# Tuning an antibody against a Rieske iron-sulfur subunit

The target was the Rieske iron-sulfur subunit of the cytochrome bc1 complex from Actinomycetes, and the binder was an antibody Fv.

Target sequence: MTTTRRQVMAVAAAGAAVPLAACGGSTEQVDSSQPVRIPVADVPEGGGLVMDGVVVTQPSAGEYKAFDARCPHQGCTVSEVTTRAIICPCHGSEFDPQSGDMTQGPATEGLDERTVTVEDDDVVVSRE

Starting antibody: VH: QVQLQESGPGLVKPSETLSLTCTVSGGSLSNSEWSWIRQPPGKGLEWIGYIHSNRITKYNPSLKSRVTISVDTAKNQFSLNLNSVTAADTAVYYCARLNREWDDDTGRQYENAVWGQGTPVTVSS VL: DIVMTQSPLSLPVTPGEPASMSCRSSQSLLLSNGNSFLDWYLQKPGQSPQLLIYLGSNRASGVSDRFSGSGSGTNFTLKISRVEAEDVGVYYCMQTYSDPYTFGPGTKVDIK

A model of the two together, with the target as the first chain:
């Protein structure tokens, strides 16, 4: 398979793999309460990565920030991180990669912060 | 309707600080990139940096060690300080509001850029 | 830094004729929504820059429909369908994708 697919392990105990939300015909369950793990090598300095509902930025070398990827304007997922901004593609809202604060509307508030830690070679982001 | 006007000294001695002010009329300091751009004689444009109304700043790395941009909301002004100037800092200095806005009525993003007239600054002893 | 280049650097024109100039960026300026963060400015002699085209292809308010912008990503074109004497000046492209914002070196348009 050419498309990368996340392995979903049965998580909610009671005993089963959980059905997929996205494409994929087989079994798939995503427990969104699990932290998101992103290899450090995948988060560019001066940029970032959007994955599994979070956006992770590296505004300066070794400094990682994380936010909910959901734009507060109308719930679109942000799509790009540049040295200047986290950008929502739907209506052009922008947010500061360091603080998550809104820098360009139509959003009127910033992105919700998420706790981020570095474990071994991974950036680990909470979903809370 | 928003208008920007630069003010400050036209002559600055080497090693001193260049201080310029941009006065905004016809609107308030909000939701925009309040920017400084310069143009040396006979040359192209160089972005210096901007400040947002929430005080977030971005500076050109080539000038970052010498530049401060600040805002005074009571006076509806934003300012440029450039330290330790040399002859290479001789230029026309422009202030500008650079902004992209969303128009709900048309369902489109548009840009709303306003520039001042520019103020020439010479660095000379 | 995103490097912007423009060609030609000097463009002699004849009034009534079309004119075309190009701008290239060292990396893509394209967003997933299809917009490119590329603006065109005209600086007439003795004046401050004025915005002509934004987000790759949109005319700014009050700009003649003789001006059109096209292109995407790294390669952009500004066209003037019929040159007029008041079109003389230097045309700059500017990227606002990432800081530092950078301008091209300009295309100087003069009457032949």
């Amino acid at each position: 398979m050419t498309t990368t697919r996340r392995q979903v392990m049965a998580v909610a105990a009671a005993g089963a793999a959980v059905p997929l939300a996205a494409c994929g015909g087989s079994t798939e369950q995503v427990d969104s309460s699990q932290p998101v793990r992103i290899p450090v090598a995948d988060v560019p300095e001066g940029g970032g990565l959007v994955m599994d509902g979070v956006v992770v930025t590296q505004p300066s070398a070794g400094e990682y920030k994380a936010f909910d990827a959901r734009c507060p304007h109308q719930g679109c997922t942000v799509s790009e991180v540049t040295t200047r901004a986290i950008i929502c593609p739907c209506h052009g809202s922008e947010f500061d990669p360091q603080s998550g604060d809104m820098t360009q509307g139509p959003a009127t508030e910033g992105l919700d912060e998420r706790t981020v830690t570095v474990e071994d070679d991974d950036v680990v982001v909470s979903r809370e | 309707q928003v208008q920007l006007q630069e003010s400050g000294p036209g002559l600055v001695k080497p090693s001193e600080t260049l201080s310029l002010t941009c006065t905004v009329s016809g609107g308030s300091l909000s939701n925009s990139e309040w920017s400084w751009i310069r143009q040396p004689p006979g040359k192209g444009l160089e972005w210096i940096g901007y400040i947002h109304s929430n005080r977030i700043t971005k500076y050109n790395p080539s000038l970052k060690s010498r530049v401060t941009i600040s805002v005074d909301t009571a006076k509806n002004q934003f300012s440029l300080n450039l330290n330790s100037v040399t002859a290479a800092d001789t230029a026309v200095y422009y202030c500008a509001r650079l902004n992209r806005e969303w128009d709900d009525d048309t369902g489109r993003q548009y840009e709303n850029a306003v520039w001042g007239q520019g103020t020439p600054v010479t660095v000379s002893s | 830094d995103i490097v912007m280049t423009q060609s030609p650097l000097s463009l002699p024109v004849t009034p009534g004729e079309p004119a075309s100039m190009s701008c290239r960026s060292s990396q893509s300026l394209l967003l997933s929504n299809g917009n490119s963060f590329l603006d065109w400015y005209l600086q007439k002699p003795g004046q401050s820059p004025q915005l002509l085209i934004y987000l790759g292809s949109n005319r700014a308010s009050g700009v003649s429909d003789r001006f059109s912008g096209s292109g995407s990503g790294t390669n952009f074109t500004l066209k003037i369908s019929r040159v007029e004497a008041e079109d003389v000046g230097v045309y700059y492209c500017m990227q606002t994708y990432s800081d530092p914002y950078t301008f091209g070196p300009g295309t100087k348009v003069d009457i032949k």

The site combined strand residues, including Glu80, Thr82, Ile87 and Glu94, with loops bearing Thr83, Arg84, Pro89, His91, Asp96 and Met102 to Pro106. Numbering is sequential along each chain. Antibody residues are labelled heavy or light, and unlabelled residues belong to the target. All structures and effects on binding came from computation, not experiment. Each design was compared with the parent sequence, meaning the best one up to that point.

## Design 1

Heavy K58R in CDR-H2 and light S36N in CDR-L1 gave a design predicted to bind more tightly. Heavy Arg58 kept the lysine's salt bridge to Asp96, and also lay against Arg84 and hydrogen-bonded to its backbone, while heavy Glu33 lost its salt bridge to Arg84. Light position 36 had no lasting contact in either form. Arginine's broad, donor-rich tip was therefore the likelier cause, though it was not tested alone. Both mutations entered the parent sequence.

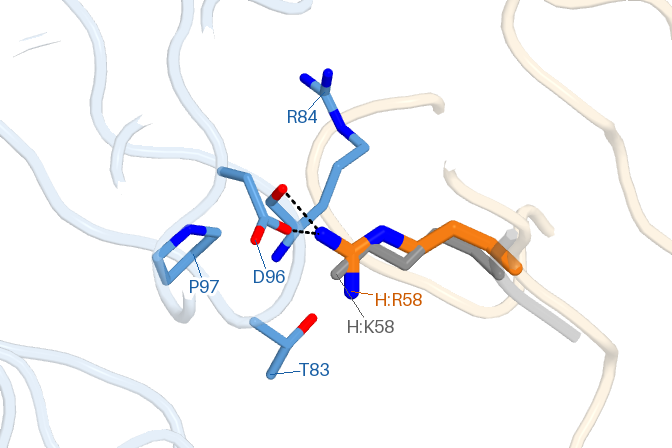
Heavy K58R near Arg84 and Asp96, with the old side chain gray, the new one orange and target residues blue. Throughout, dashed lines are the polar contacts of just the one model drawn; the discussion ignores those that don't recur across predictions.

## Design 2

With heavy N54L and W102T plus light F37Y and D99N, the antibody was predicted to bind far more weakly. Heavy Leu54 lost the hydrogen bond to the Met102 backbone, and the small heavy Thr102 gave up tryptophan's contacts with His91 and Pro106. In an altered pose, light position 37 moved from Ile87 to Arg84, and light position 99 left Thr83 and Arg84 for Gln104. The parent sequence was kept.

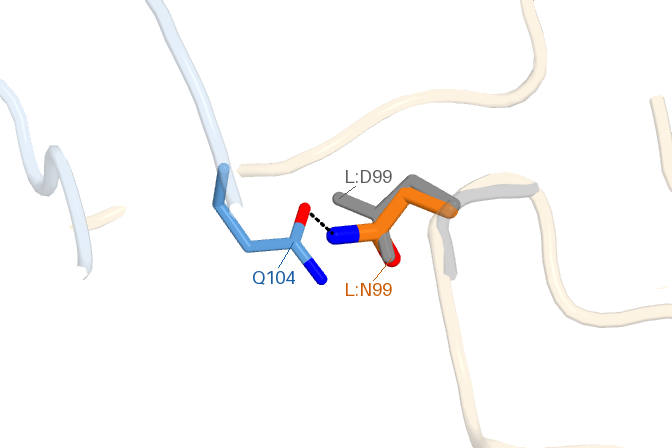
Light D99N beside Gln104, with the old binder laid onto the new pose.

## Design 3

Light L31R in CDR-L1 and Y101Q in CDR-L3 were predicted to weaken binding greatly. Light Leu31 had rested against Glu80, whereas arginine reached Ile87 and formed a salt bridge with Glu94, but came close to the like-charged Arg84. Light Gln101 only grazed Arg84, which the tyrosine had pressed against, and light Thr96 lost its backbone bond to that residue. Even with new salt bridges, disturbing the surroundings of Arg84 appeared costly, and neither mutation was kept.

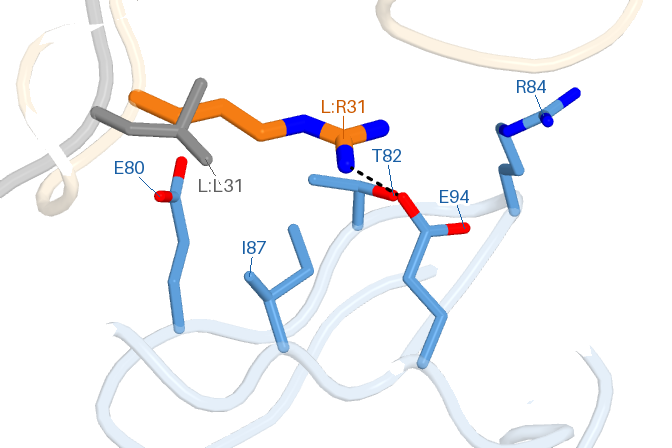
Light L31R among Glu80, Arg84, Ile87 and Glu94.

## Design 4

Combining heavy H52L and R58Y with light N33D and Y97W led to much weaker predicted binding. No reliable pose emerged, so the new contacts were unknown. In the parent sequence, which stood, heavy His52 had bonded to the Thr103 backbone, heavy Arg58 to Asp96 and Arg84, and light Asn33 to the Pro89 backbone, while light Tyr97 lay against Thr82.

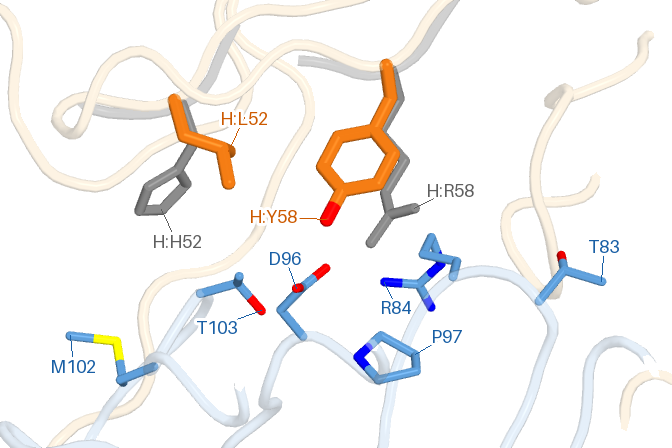
Heavy R58Y and H52L near Arg84, Asp96 and Thr103, laid onto the earlier pose.

## Design 5

A design carrying heavy N31M, I56N and R58W with light T96Y was predicted to bind far more weakly and was dropped. It could not be placed with confidence. Heavy Ile56 and Arg58 had both met Asp96, and tryptophan could not supply arginine's charge. Changes to heavy Asn31, which had brushed Met102, and light Thr96, whose backbone had bonded to Arg84, may also have mattered.

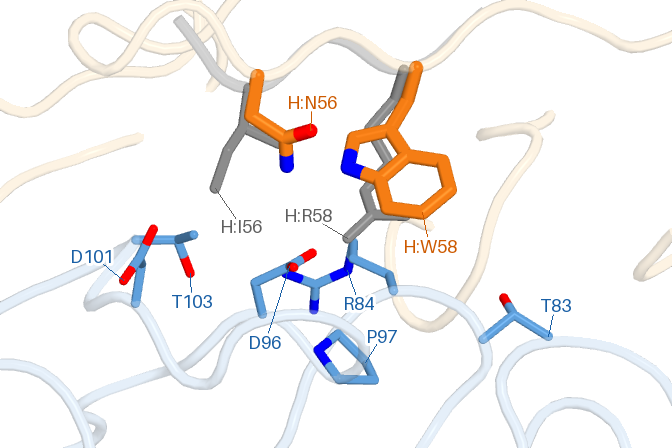
Heavy R58W and I56N near Arg84 and Asp96, laid onto the earlier pose.

## Design 6

Heavy H52I in CDR-H2 and light L31I in CDR-L1 produced tighter predicted binding. Light Ile31 touched Ile87 as well as Glu80, so its branched, nonpolar shape may have fitted this strand surface better. Heavy Ile52 stayed against Thr103 without histidine's hydrogen bond, and heavy Asn54 lost its bond to Met102, suggesting that neither bond was essential. This became the parent sequence.

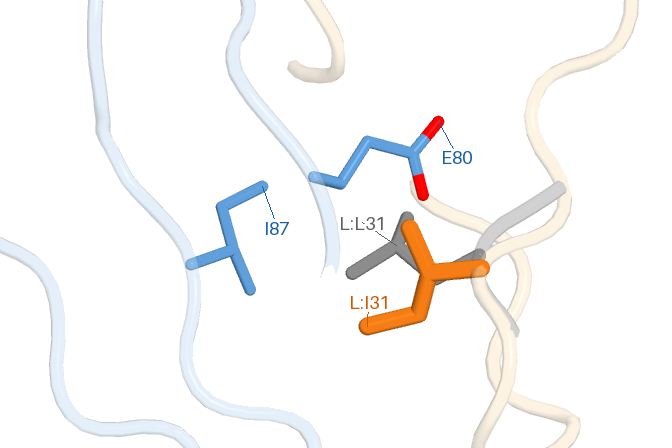
Light L31I beside Glu80 and Ile87.

## Design 7

The pair light N33S and S98K was predicted to bind much more weakly. In CDR-L1, light Ser33 lost asparagine's packing and hydrogen bond with Pro89. In CDR-L3, light Lys98 leaned on Thr83 where serine had made a hydrogen bond, and a long, positive side chain may have been ill suited so near Arg84. Both were discarded.

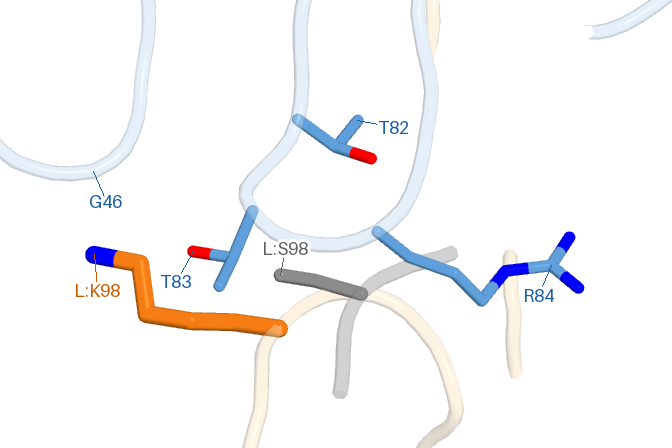
Light S98K near Thr82, Thr83 and Arg84.

## Design 8

Heavy W102L with light Y97V, S98K and Y101Q was predicted to loosen binding greatly, and gave no dependable pose. Three aromatic side chains had gone at once: heavy Trp102 from His91 and Pro106, light Tyr97 from Glu80 and Thr82, and light Tyr101 from Arg84. Their smaller replacements probably covered less surface, though the lysine could also have contributed. The parent sequence stayed.

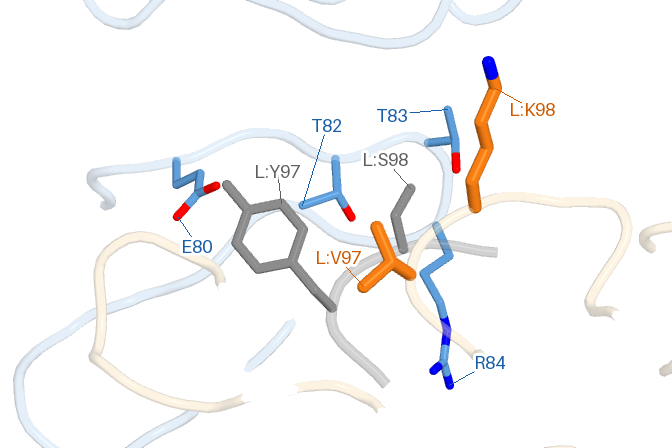
Light Y97V and S98K near Glu80, Thr82, Thr83 and Arg84.

## Design 9

Two tyrosines, heavy R58Y and W102Y, gave an antibody predicted to bind far more weakly, with its placement uncertain. Tyrosine could not reproduce the salt bridge from heavy Arg58 to Asp96, and offered His91 and Pro106 a smaller ring than tryptophan. Either change might have been responsible, and neither was retained.

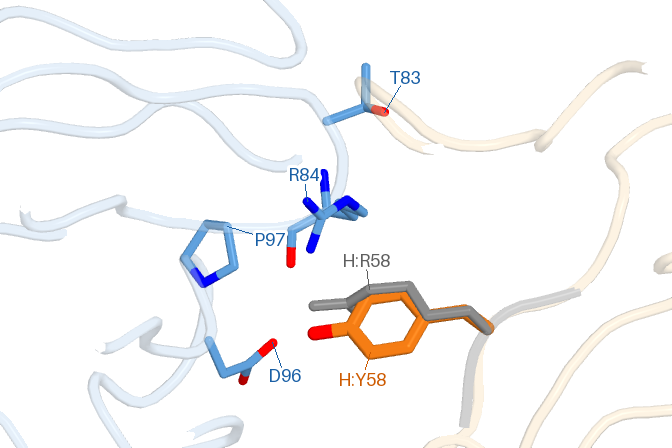
Heavy R58Y near Arg84 and Asp96, laid onto the earlier pose.

## Design 10

After heavy R100Y in CDR-H3 and light D99T in CDR-L3, predicted binding was much weaker. Heavy Tyr100 made a backbone bond to Gln104 and removed a positive charge near Arg84, but forfeited the salt bridge to Glu94. Light Thr99 kept aspartate's contacts and added a hydrogen bond to Thr83. However, Arg84 lost contacts with heavy Arg58, light Phe37 and light Tyr97, which may have outweighed the gains. The design was set aside.

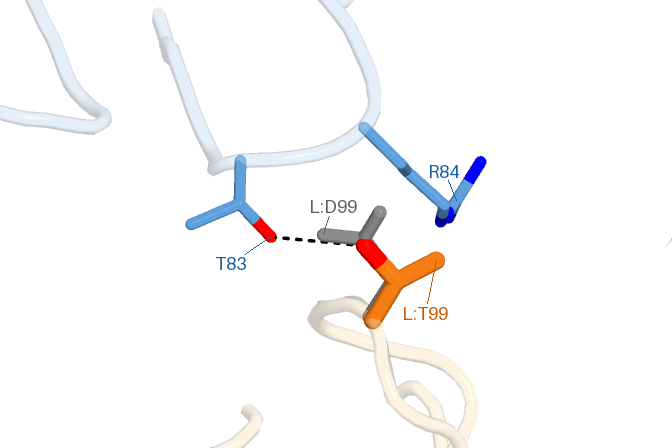
Light D99T beside Thr83 and Arg84.

## Design 11

Heavy N31T in CDR-H1 with light N33S was predicted to bind about as tightly as the parent sequence, which remained in place. Heavy Thr31 settled against Met102 and Thr103, which asparagine had only skimmed. Light Ser33 lost the hydrogen bond to Pro89 but still touched it. This pointed toward light S98K as the larger problem in design 7, unless the threonine was masking a cost here.

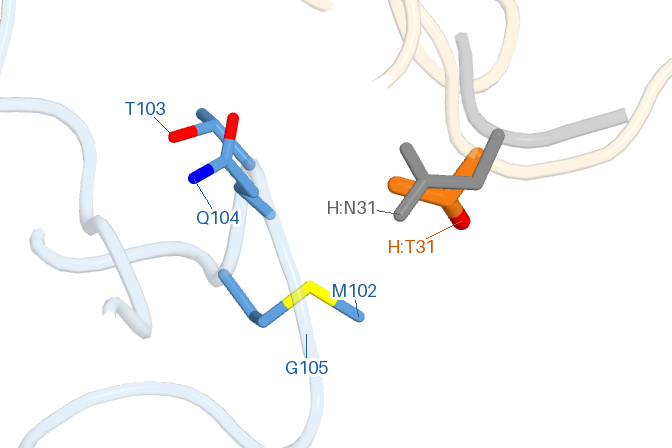
Heavy N31T beside Met102, Thr103, Gln104 and Gly105.

## Design 12

Four heavy mutations, N31I, E33M, I52Y and R58Y, were together predicted to weaken binding sharply. Heavy Ile31 and Met33 made only glancing contacts, like their predecessors, while heavy Tyr52 stayed against Thr103 and added a bond to the Met102 backbone. Heavy Tyr58 lost arginine's hold on both Asp96 and Arg84, making it the leading suspect. None was carried forward.

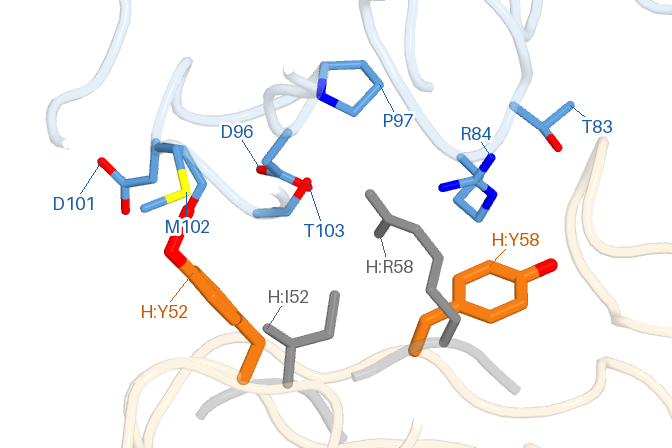
Heavy R58Y and I52Y near Arg84, Asp96, Met102 and Thr103.

## Design 13

The design with heavy I52H, S53H and L98F plus light P100A was predicted to bind more tightly. The restored heavy His52 lay against Thr103, as isoleucine had, and the other three positions had no lasting target contact before or after. Heavy Asn54 regained its bond to Met102, but light Asn33 and Ser98 lost theirs to Pro89 and Thr83. The contacts did not explain the gain, which may have reflected loop shape. All four mutations joined the parent sequence.

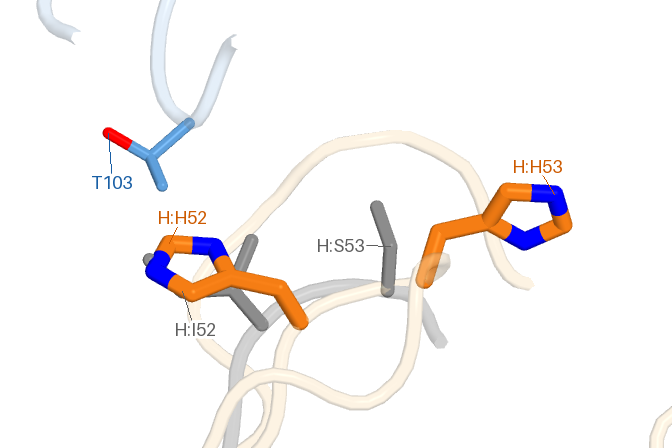
Heavy I52H and S53H near Thr103.

## Design 14

Heavy N54D with light Y97F, S98R and Y101F resulted in far weaker predicted binding and no trustworthy pose. Aspartate lacked the amide donor with which heavy Asn54 had presumably bonded to the Met102 backbone. The light CDR-L3 tyrosines at Thr82 and Arg84 lost their hydroxyls, and light Arg98 brought positive charge to a position bordering Arg84. These effects could not be separated, and the parent sequence was retained.

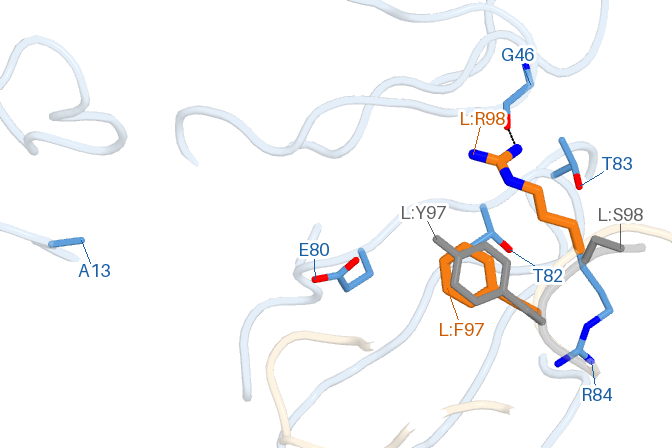
Light Y97F and S98R near Glu80, Thr82, Thr83 and Arg84.

## Design 15

Heavy R100H and light Y101K yielded a design predicted to bind much more weakly. Heavy His100 still touched Gln104 but lacked arginine's hydrogen bond to it. Light Lys101 made no lasting contact, plausibly because a flexible positive chain had replaced a ring suited to lying against Arg84. Neither was adopted.

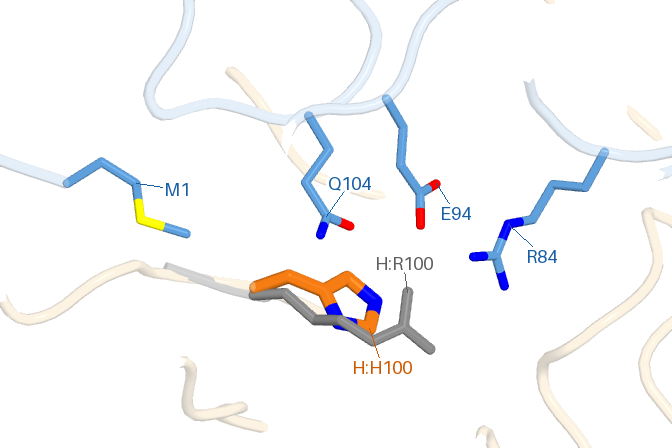
Heavy R100H near Arg84, Glu94 and Gln104.

## Design 16

Light T96R and Y97D, neighbours in CDR-L3, were predicted to make binding far weaker. Both positions kept their backbone bonds to Arg84, but light Asp97 lost the tyrosine's packing against Thr82, and light Asp99 lost a hydrogen bond to Thr83. Those backbone bonds were apparently not enough without suitable side chains, and the parent sequence was unchanged.

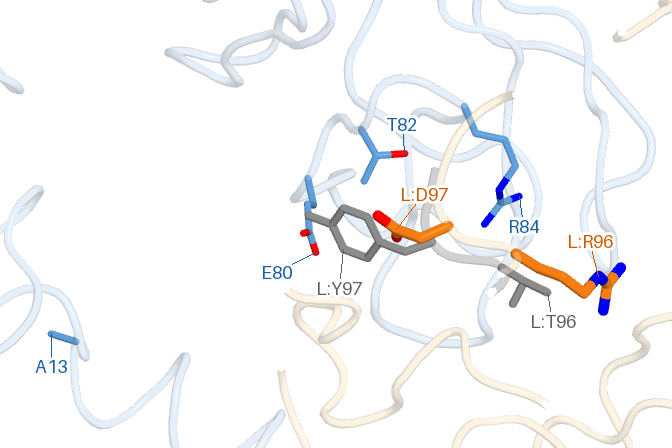
Light Y97D and T96R near Glu80, Thr82 and Arg84.

## What the target favored

Design 13 was the best overall, predicted to bind far more tightly than the starting antibody, with a confidently modelled interface. It differed from the start by heavy S53H, K58R and L98F and light L31I, S36N and P100A.

Its sequence: VH: QVQLQESGPGLVKPSETLSLTCTVSGGSLSNSEWSWIRQPPGKGLEWIGYIHHNRITRYNPSLKSRVTISVDTAKNQFSLNLNSVTAADTAVYYCARFNREWDDDTGRQYENAVWGQGTPVTVSS VL: DIVMTQSPLSLPVTPGEPASMSCRSSQSLLISNGNNFLDWYLQKPGQSPQLLIYLGSNRASGVSDRFSGSGSGTNFTLKISRVEAEDVGVYYCMQTYSDAYTFGPGTKVDIK

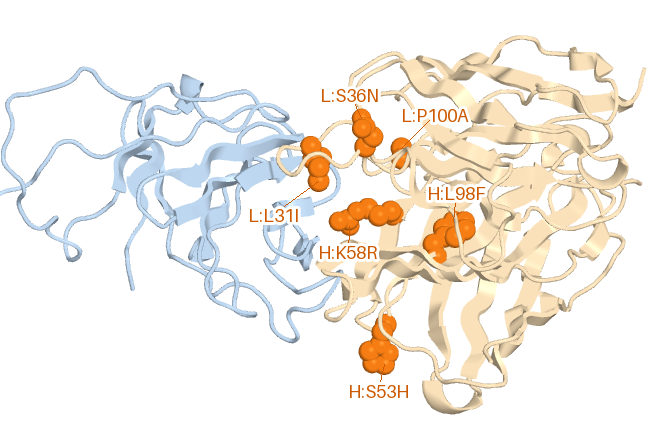
The whole final complex, with the target pale blue, the binder pale orange and side chains differing from the start as orange spheres.

The predictions favored an interface built around Arg84, with backbone bonds from light Thr96 and Tyr97, and packing from light Asp99 and the ring of light Tyr101. Heavy Arg58 was the preferred link between the Arg84 backbone and Asp96. Around this centre, they favored branched, nonpolar light Ile31 at Glu80 and Ile87, small polar light Ser32 at Ser79 and Glu80, and aromatic light Tyr97 at Thr82. On the heavy side, they favored the large ring of Trp102 against the target's His91 and Pro106, and Arg100 against the target's Gln104. Heavy position 52 accepted either histidine or isoleucine at Thr103.

Although mutations were never tested singly, the predictions argued against aromatic residues at heavy position 58, added positive charge at light positions 31, 96, 98 and 101, and shrinking the aromatic side chains that met the target.